# A nanobody against the S1-like domain of initiation factor 1A

The target is the S1-like domain of translation initiation factor 1A from Pyrococcus abyssi: EVIRVPLPEGNQLFGVVEQALGAGWMDVRCEDGKIRRCRIPGKLRRRVWIRVGDLVIVQPWPVQSDKRGDIVYRYT

The starting binder is a nanobody (VHH) of 124 residues: EVQLVESGGGLVQPGGSLRLSCAASGFISRIYFMGWFRQAPGQEREFVALIIVNVGSADYSDSAKGRFTISRDNAKNTVYLQMNSLKPEDTGVYFCAAAVGVFGVYSPSGYDYWGQGTQVTVSS

Folding the sequences together gives this model.
């Protein structure tokens, strides 16, 4: 059954949250095997509670793309 | 331990349809993805489709998009692959697989548990 949740687009990646770092940041192990320090944008942070073990979508940053990204979605 | 059992394979003519099933049992609470892969004679296993467990969103290989649909019945812990408009190039053994992580989920190396496979033959 098709559900309304997004999938990674373009250079976005699946990831699993490994560690909460505080202040809206998390370490995320991504589908390419890299761990990225990812920001939780304020709009998403106010809506959802992201925990260790959650499946997320990561948008790598344009610079330091192997090490940094944004969390753009959390799967339940 | 997770066990996966495929069924529904067979012989069909080009343009026909088949519906594959994959029943999952065992310790399934840790599964993030389930997927279908296929292997033609002399070829490596190739990605066909995946589904995100519990939410049901799916992604497809280019060759499957528009013709195949993966779906899941959460109550029965069963994943299906509806294959329409089948072509001789779709011939192969189709494997159900389950992944406990995200690394490599578009390749066979990303999947931790595998079924035995079910043969699909598309031939005049």
């Amino acid at each position: 059954e098709v559900i309304r949740v997004p999938l990674p687009e373009g250079n976005q990646l699946f990831g699993v949250v490994e560690q909460a770092l505080g202040a809206g940041w998390m370490d995320v192990r991504c589908e390419d095997g890299k761990i990225r320090r990812c920001r939780i944008p304020g709009k998403l942070r106010r809506r959802v509670w992201i925990r260790v073990g959650d499946l997320v979508i990561v948008q790598p940053w344009p610079v330091q793309s192997d090490k940094r990204g944004d969390i753009v979605y959390r799967y339940t | 331990e997770v066990q996966l059992v495929e069924s529904g394979g067979g012989l069909v003519q080009p343009g026909g349809s088949l519906r594959l099933s994959c029943a999952a049992s065992g310790f399934i609470s840790r599964i993030y993805f389930m997927g279908w892969f296929r292997q033609a004679p002399g070829q490596e296993r190739e990605f066909v489709a995946l589904i995100i467990v519990n939410v049901g969103s799916a992604d497809y290989s280019d060759s499957a998009k528009g013709r195949f649909t993966i779906s899941r019945d959460n109550a029965k812990n069963t994943v299906y692959l509806q294959m329409n408009s089948l072509k001789p190039e779709d011939t192969g053994v189709y494997f159900c697989a389950a992944a406990v992580g995200v690394f490599g989920v578009y390749s066979p190396s990303g999947y931790d548990y595998w079924g035995q496979g079910t043969q699909v033959t598309v031939s005049s």

The site spans the target's strand residues F14, G15, V16, R29, C30, G33, G53 and L55, along with loop residues V5, L7, E31, D32, Y75 and T76. It combines nonpolar side chains with an acidic pair, and all three binding loops of the nanobody, CDR1 to CDR3, reach it. Numbering runs sequentially along each chain and follows no antibody scheme.

All structures and changes in binding here come from computation, not measurement. Each candidate is built on and compared with the baseline, the best design so far.

## The three loops around the strand surface

What happens when Y32→T in CDR1 is combined with V102→L in CDR3?

The pair is predicted to diminish binding. In the baseline, binder Y32 lies against target V16 and L55 and hydrogen-bonds to the backbone of G53, while binder V102 nestles among target F14, G15, V16, C30 and E31. Threonine may lack the reach and leucine may be too long, but the candidate cannot be placed reliably and the two effects cannot be separated.

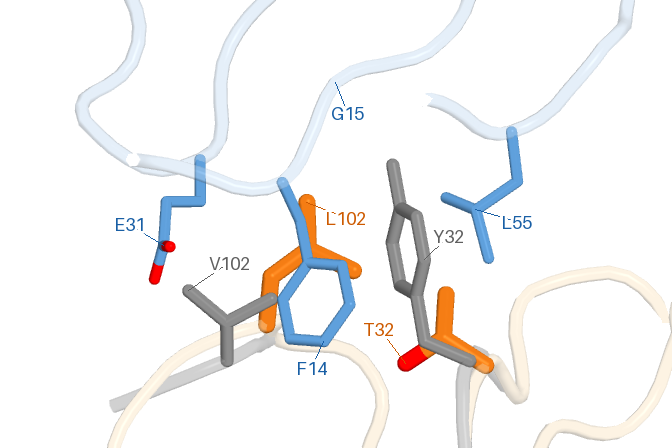
Y32→T and V102→L are shown near target F14, G15, E31 and L55, with the old binder laid onto the new pose, old side chains gray, new ones orange and target residues blue. Dashes in these pictures mark polar contacts in a single prediction; some don't hold up in repeat predictions, and the text doesn't count them.

How does Y32→V fare alongside I52→Y in CDR2?

Predicted binding diminishes, and no dependable pose emerges. Binder I52 normally rests on target F14 and Y75, where a tyrosine might crowd the rings. Valine at binder position 32 also gives up the tyrosine's ring and hydroxyl, so either substitution could be responsible.

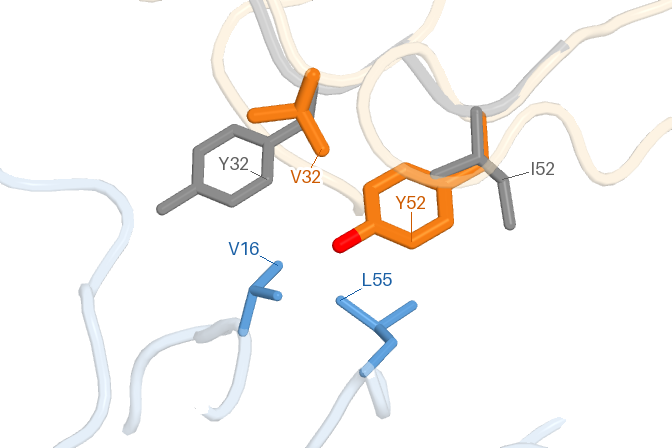
Y32→V and I52→Y appear in an overlay with target V16 and L55.

What follows from V105→A and Y106→V in CDR3?

Together they are expected to diminish binding. In the baseline, binder Y106 packs against target F14, which binder V105 only grazes. Shrinking both may leave that ring less covered, although the new pose is too uncertain to show it.

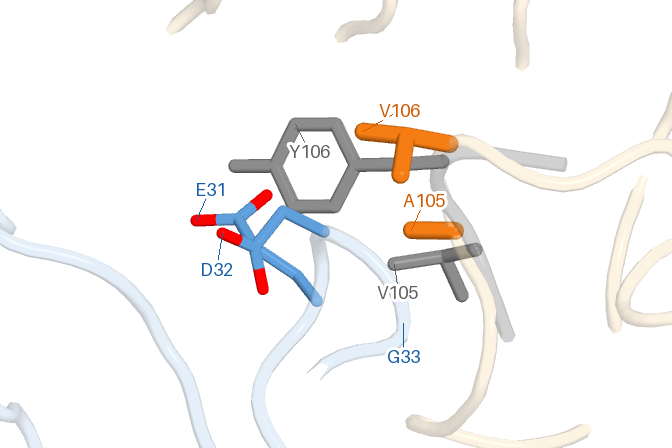
V105→A and Y106→V appear in an overlay with target E31, D32 and G33.

What does I52→A do on its own?

It is predicted to diminish binding. The candidate's placement is uncertain, but alanine lacks most of the hydrocarbon that isoleucine sets against target F14 and Y75. Because the substitution stands alone, it suggests that filling this space matters.

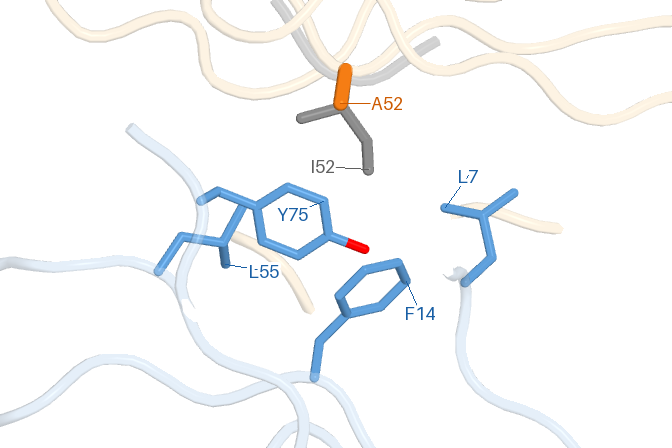
I52→A is shown with target L7, F14, L55 and Y75.

How does CDR3 respond to G104→K with Y106→I?

Modelled binding diminishes, with no trustworthy pose. Binder G104 forms a backbone-to-backbone hydrogen bond with target E31 in the baseline. Lysine adds positive charge nearby but restricts the backbone, while isoleucine removes the aromatic ring that meets target F14. The result cannot be assigned to either alone.

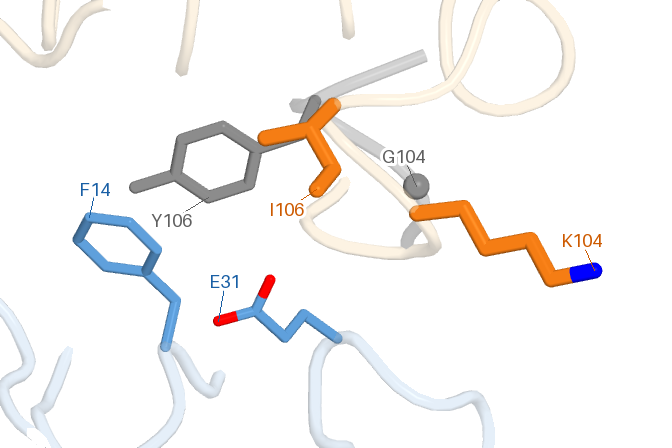
G104→K and Y106→I are shown with target F14 and E31.

What is the effect of S57→Y in CDR2?

This substitution is computed to diminish binding. Binder S57 just brushes target V5 and L7, and the tyrosine version finds no clear placement. A light contact need not mean spare room, and the ring may simply be too large.

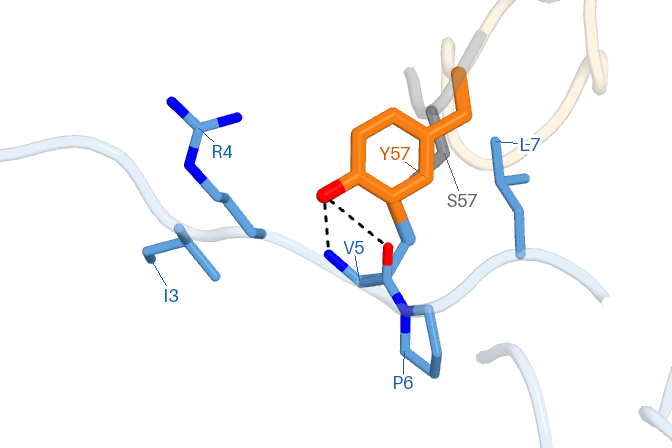
S57→Y is shown beside the target stretch from I3 to L7.

## CDR3 and the target's acidic loop

Where do V102→S and F103→R leave the design?

Predicted binding is about unchanged, so the starting design remains the baseline. There, binder V102 sits on the target's strands and binder F103 lies against target D32 and G33. Arginine could in principle suit the acidic loop, but the candidate has no reliable pose. Contacts do not explain the tie, which is weak evidence that either substitution is harmless.

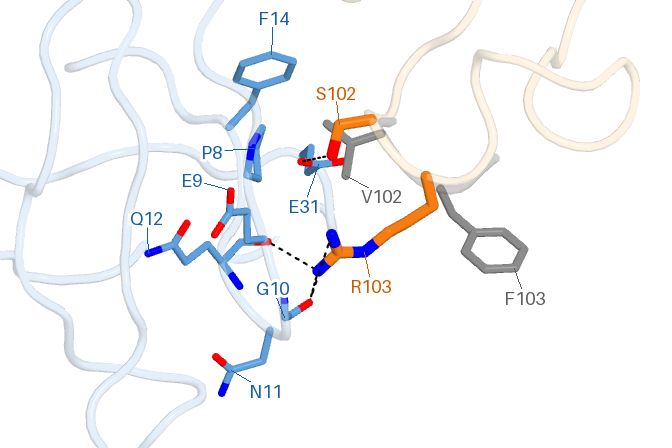
V102→S and F103→R appear in an overlay with target P8 to Q12, F14 and E31.

What comes of V105→P?

It is predicted to boost binding slightly and enters the baseline. Where valine only skims target F14, proline packs against both F14 and E31, although binder V102 loses its contacts with those same residues. Proline's ring restricts the backbone and may steady the loop, while the trade in contacts could explain why the gain is small.

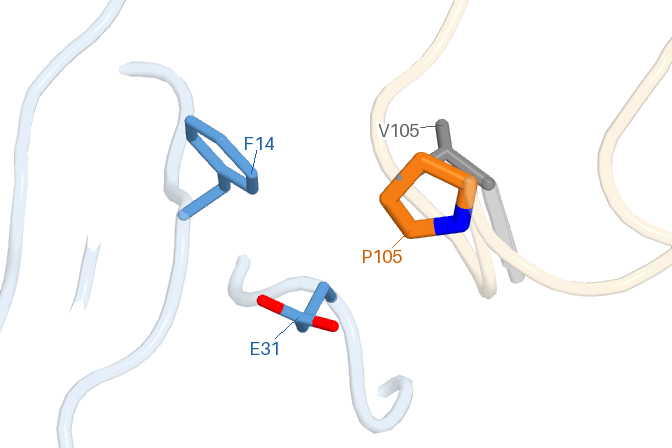
V105→P is shown with target F14 and E31.

How much difference does V102→I make?

It is expected to diminish binding sharply. In this baseline, binder V102 rests on target G15 and V16, whereas the isoleucine version cannot be placed with confidence. Glycine has no side chain, so the valine probably sits close to the target's backbone, with little room for even one more carbon.

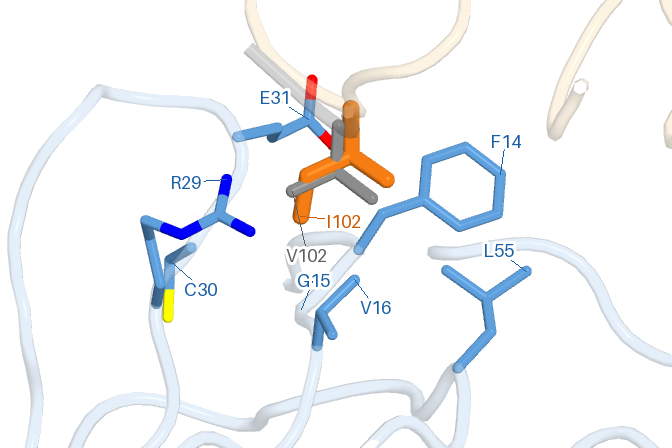
V102→I is shown with target F14 to V16, R29 to E31 and L55.

## The flanks of the site

What does V55→W do in CDR2?

Predicted binding diminishes greatly. Binder V55 touches target V5 and Y75, and tryptophan leaves the complex without a convincing pose. Both side chains are hydrophobic, so size or shape is the likelier problem.

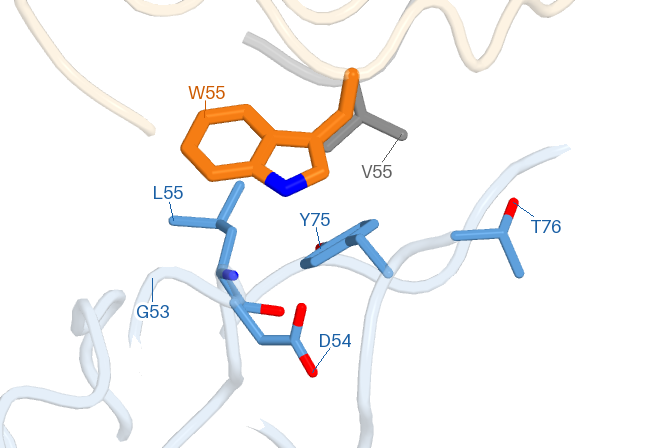
V55→W appears in an overlay with target G53, D54, L55, Y75 and T76.

What happens when S57→A accompanies G104→K?

The pair is predicted to boost binding greatly, and both substitutions join the baseline. Binder position 57 still packs against target V5, and binder position 104 keeps its backbone hydrogen bond to target E31, so the contacts do not explain the gain.

Alanine may suit the nonpolar V5 better than serine does, and lysine may be attracted to target E31 and D32, though no salt bridge is seen. Neither can take sole credit. The earlier setback with G104→K and Y106→I evidently does not rule out lysine here.

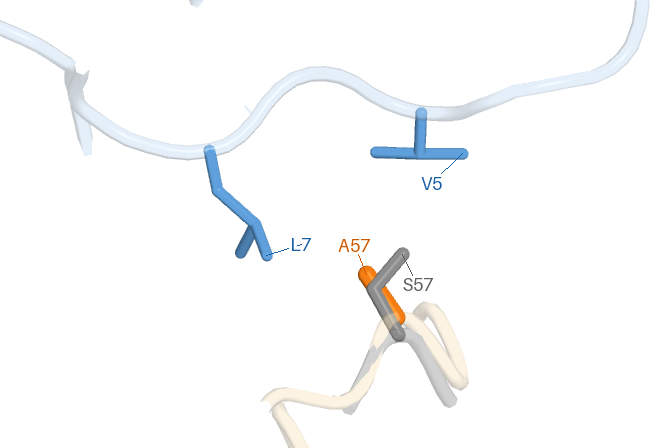
S57→A is shown with target V5 and L7.

How does Y32→K fare in CDR1?

It is computed to diminish binding. Lysine keeps contact with target V16 but loses the packing on L55 and the hydrogen bond to the G53 backbone. Elsewhere, binder Y60 gains contact with target E1, and binder V55 leaves target V5. Consistent with the threonine and valine candidates, this position seems to favor tyrosine's broad ring and polar tip.

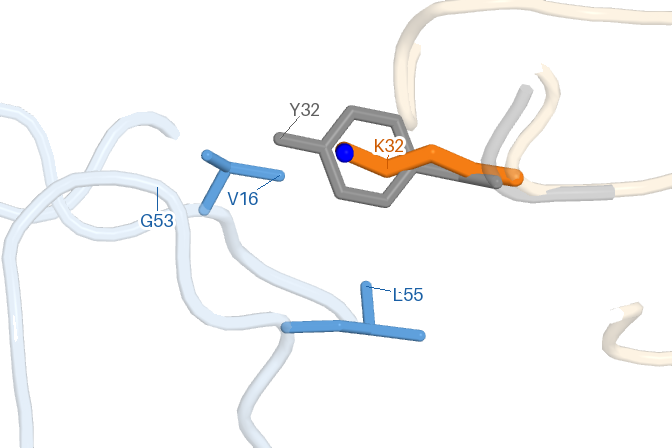
Y32→K is shown with target V16, G53 and L55.

What results from N54→S in CDR2?

It is predicted to boost binding and is carried forward. Binder N54 has no stable contact with the target, whereas serine lightly touches target Y75 and T76. Binder V102 also regains target E31, while binder V55 loses target V5. The shorter polar side chain may let CDR2 settle more comfortably against the end of the target chain.

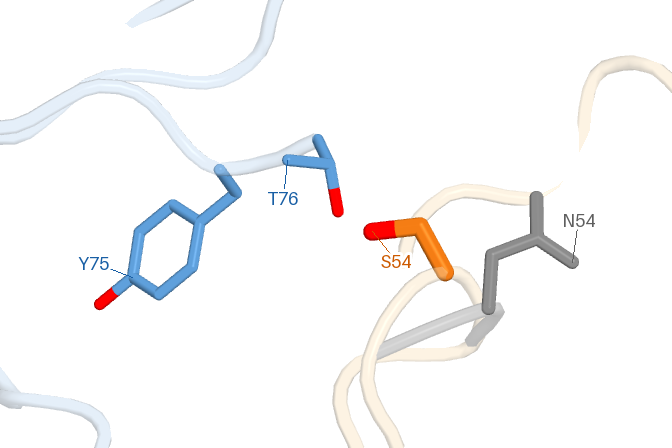
N54→S is shown with target Y75 and T76.

And what of A57→W in the same loop?

Modelled binding diminishes steeply. Binder A57 fits against target V5, but the tryptophan candidate has no dependable placement. Taken with the earlier tyrosine, this suggests that the position has room for a small side chain but not a bulky ring.

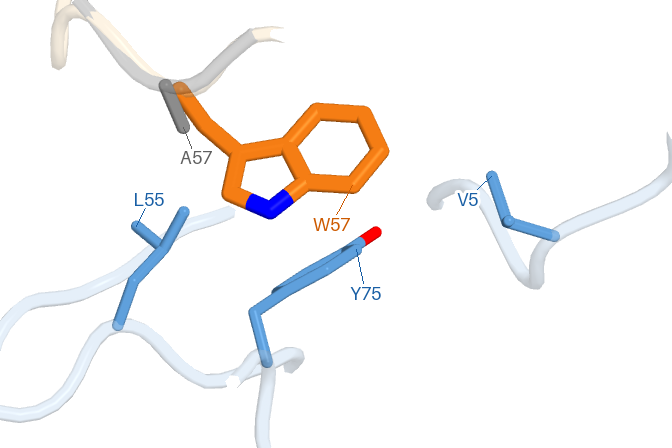
A57→W appears in an overlay with target V5, L55 and Y75.

## Along CDR3

What does F103→R do by itself?

It is expected to diminish binding greatly. The phenylalanine's packing on target D32 and G33 disappears, and arginine makes only a glancing contact with E31. Binder V102 also loses target G15 and C30 while gaining L55.

In this baseline, a flat ring seems to seat the loop better than a complementary charge does. The earlier tie involving F103→R has serine at position 102, a different baseline and an uncertain pose, so the cost may depend on context.

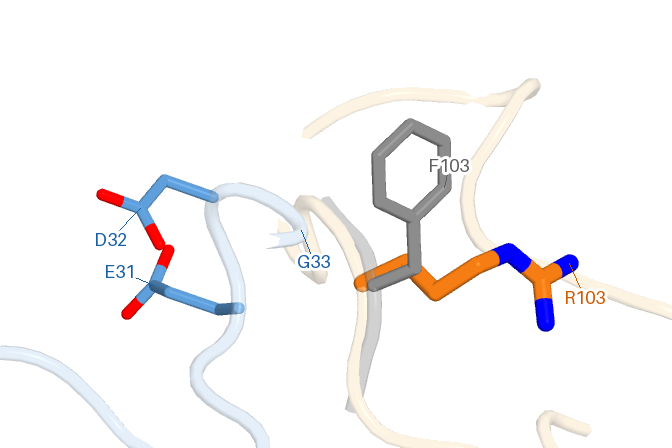
F103→R is shown with target E31, D32 and G33.

How does the interface take V102→F?

Predicted binding diminishes sharply. Phenylalanine keeps target G15, V16 and C30 and reaches R29, but gives up F14 and E31. Binder F103 and Y106 pick up target E31 and F14 respectively, while binder Y32 loses target L55 and binder A57 loses target V5. Changes across all three loops suggest that the ring shifts the whole nanobody, in keeping with the other candidates that enlarge this position.

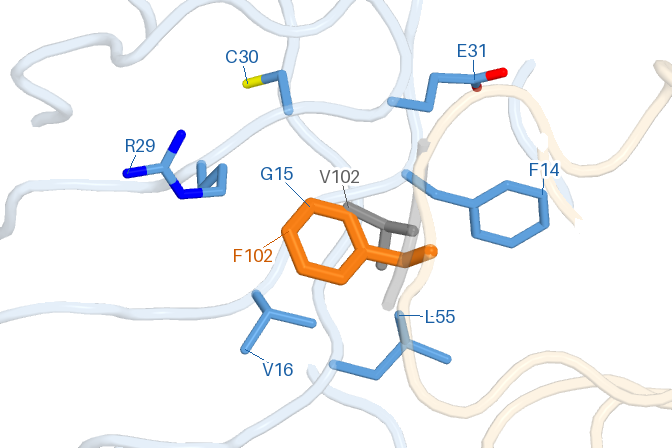
V102→F is shown with target F14 to V16, R29 to E31 and L55.

What is the effect of V100→T?

It is predicted to boost binding slightly and becomes part of the baseline. Neither side chain holds a steady contact with the target, but binder R30 in CDR1 gains a hydrogen bond to the backbone of target G53. Threonine resembles valine in shape, with a hydroxyl in place of a methyl, so any benefit is probably indirect, perhaps through a small adjustment of the loops.

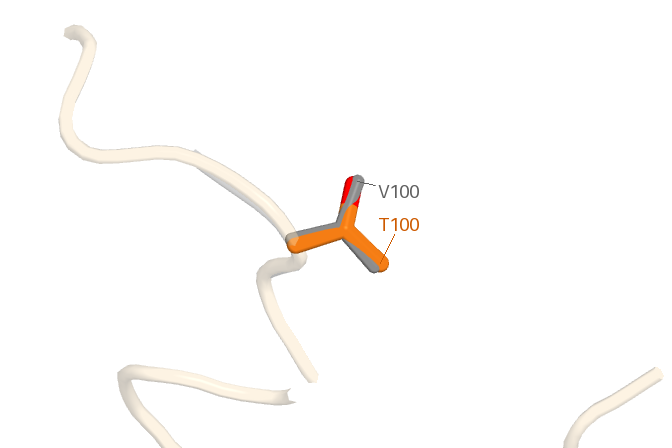
V100→T is shown with no target residue close enough to be drawn.

## The whole interface

The best design carries N54→S, S57→A, V100→T, G104→K and V105→P. It is predicted to bind far better than the starting nanobody, and its interface is modelled with confidence.

Its sequence is: EVQLVESGGGLVQPGGSLRLSCAASGFISRIYFMGWFRQAPGQEREFVALIIVSVGAADYSDSAKGRFTISRDNAKNTVYLQMNSLKPEDTGVYFCAAATGVFKPYSPSGYDYWGQGTQVTVSS

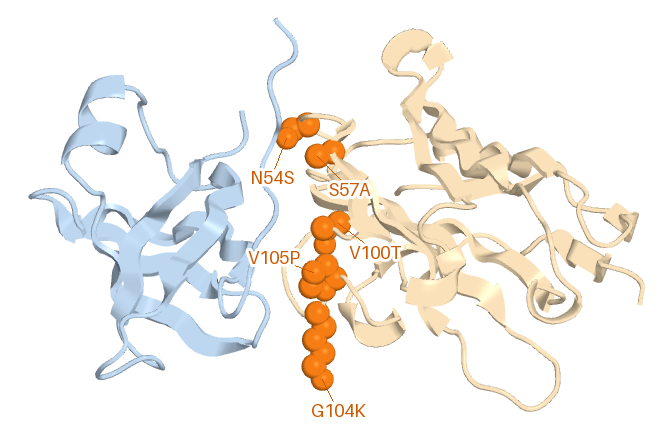
The final complex is shown with the target pale blue, the binder pale orange and the side chains that differ from the start as orange spheres.

The predictions favor a binder that covers the target's nonpolar strand surface with closely fitting side chains. At the center, a compact valine at binder position 102 meets target F14, G15, V16, C30 and E31. Around it, binder Y32 covers target V16 and L55, binder F33 covers target F14 and L55, and binder I52 spans target F14 and Y75. Binder P105 and Y106 add to the packing on target F14, and the ring of binder F103 lies on target D32 and G33.

The modelled hydrogen bonds go to the target's backbone: binder R30 and Y32 to G53, binder S54 to T76, and the main chain of binder K104 to E31. In CDR2, the predictions favor modest side chains, with serine at 54, valine at 55 and alanine at 57, while binder D59 rests on target L7. The support for A57 and K104 applies to them as a pair.

The predictions argue against enlarging binder position 102, putting bulky aromatics at 55 or 57, trimming I52 to alanine, or trading the rings of Y32 and F103 for positive charges. Even beside the target's acidic loop, they favor preserving a close fit over adding charge at its expense.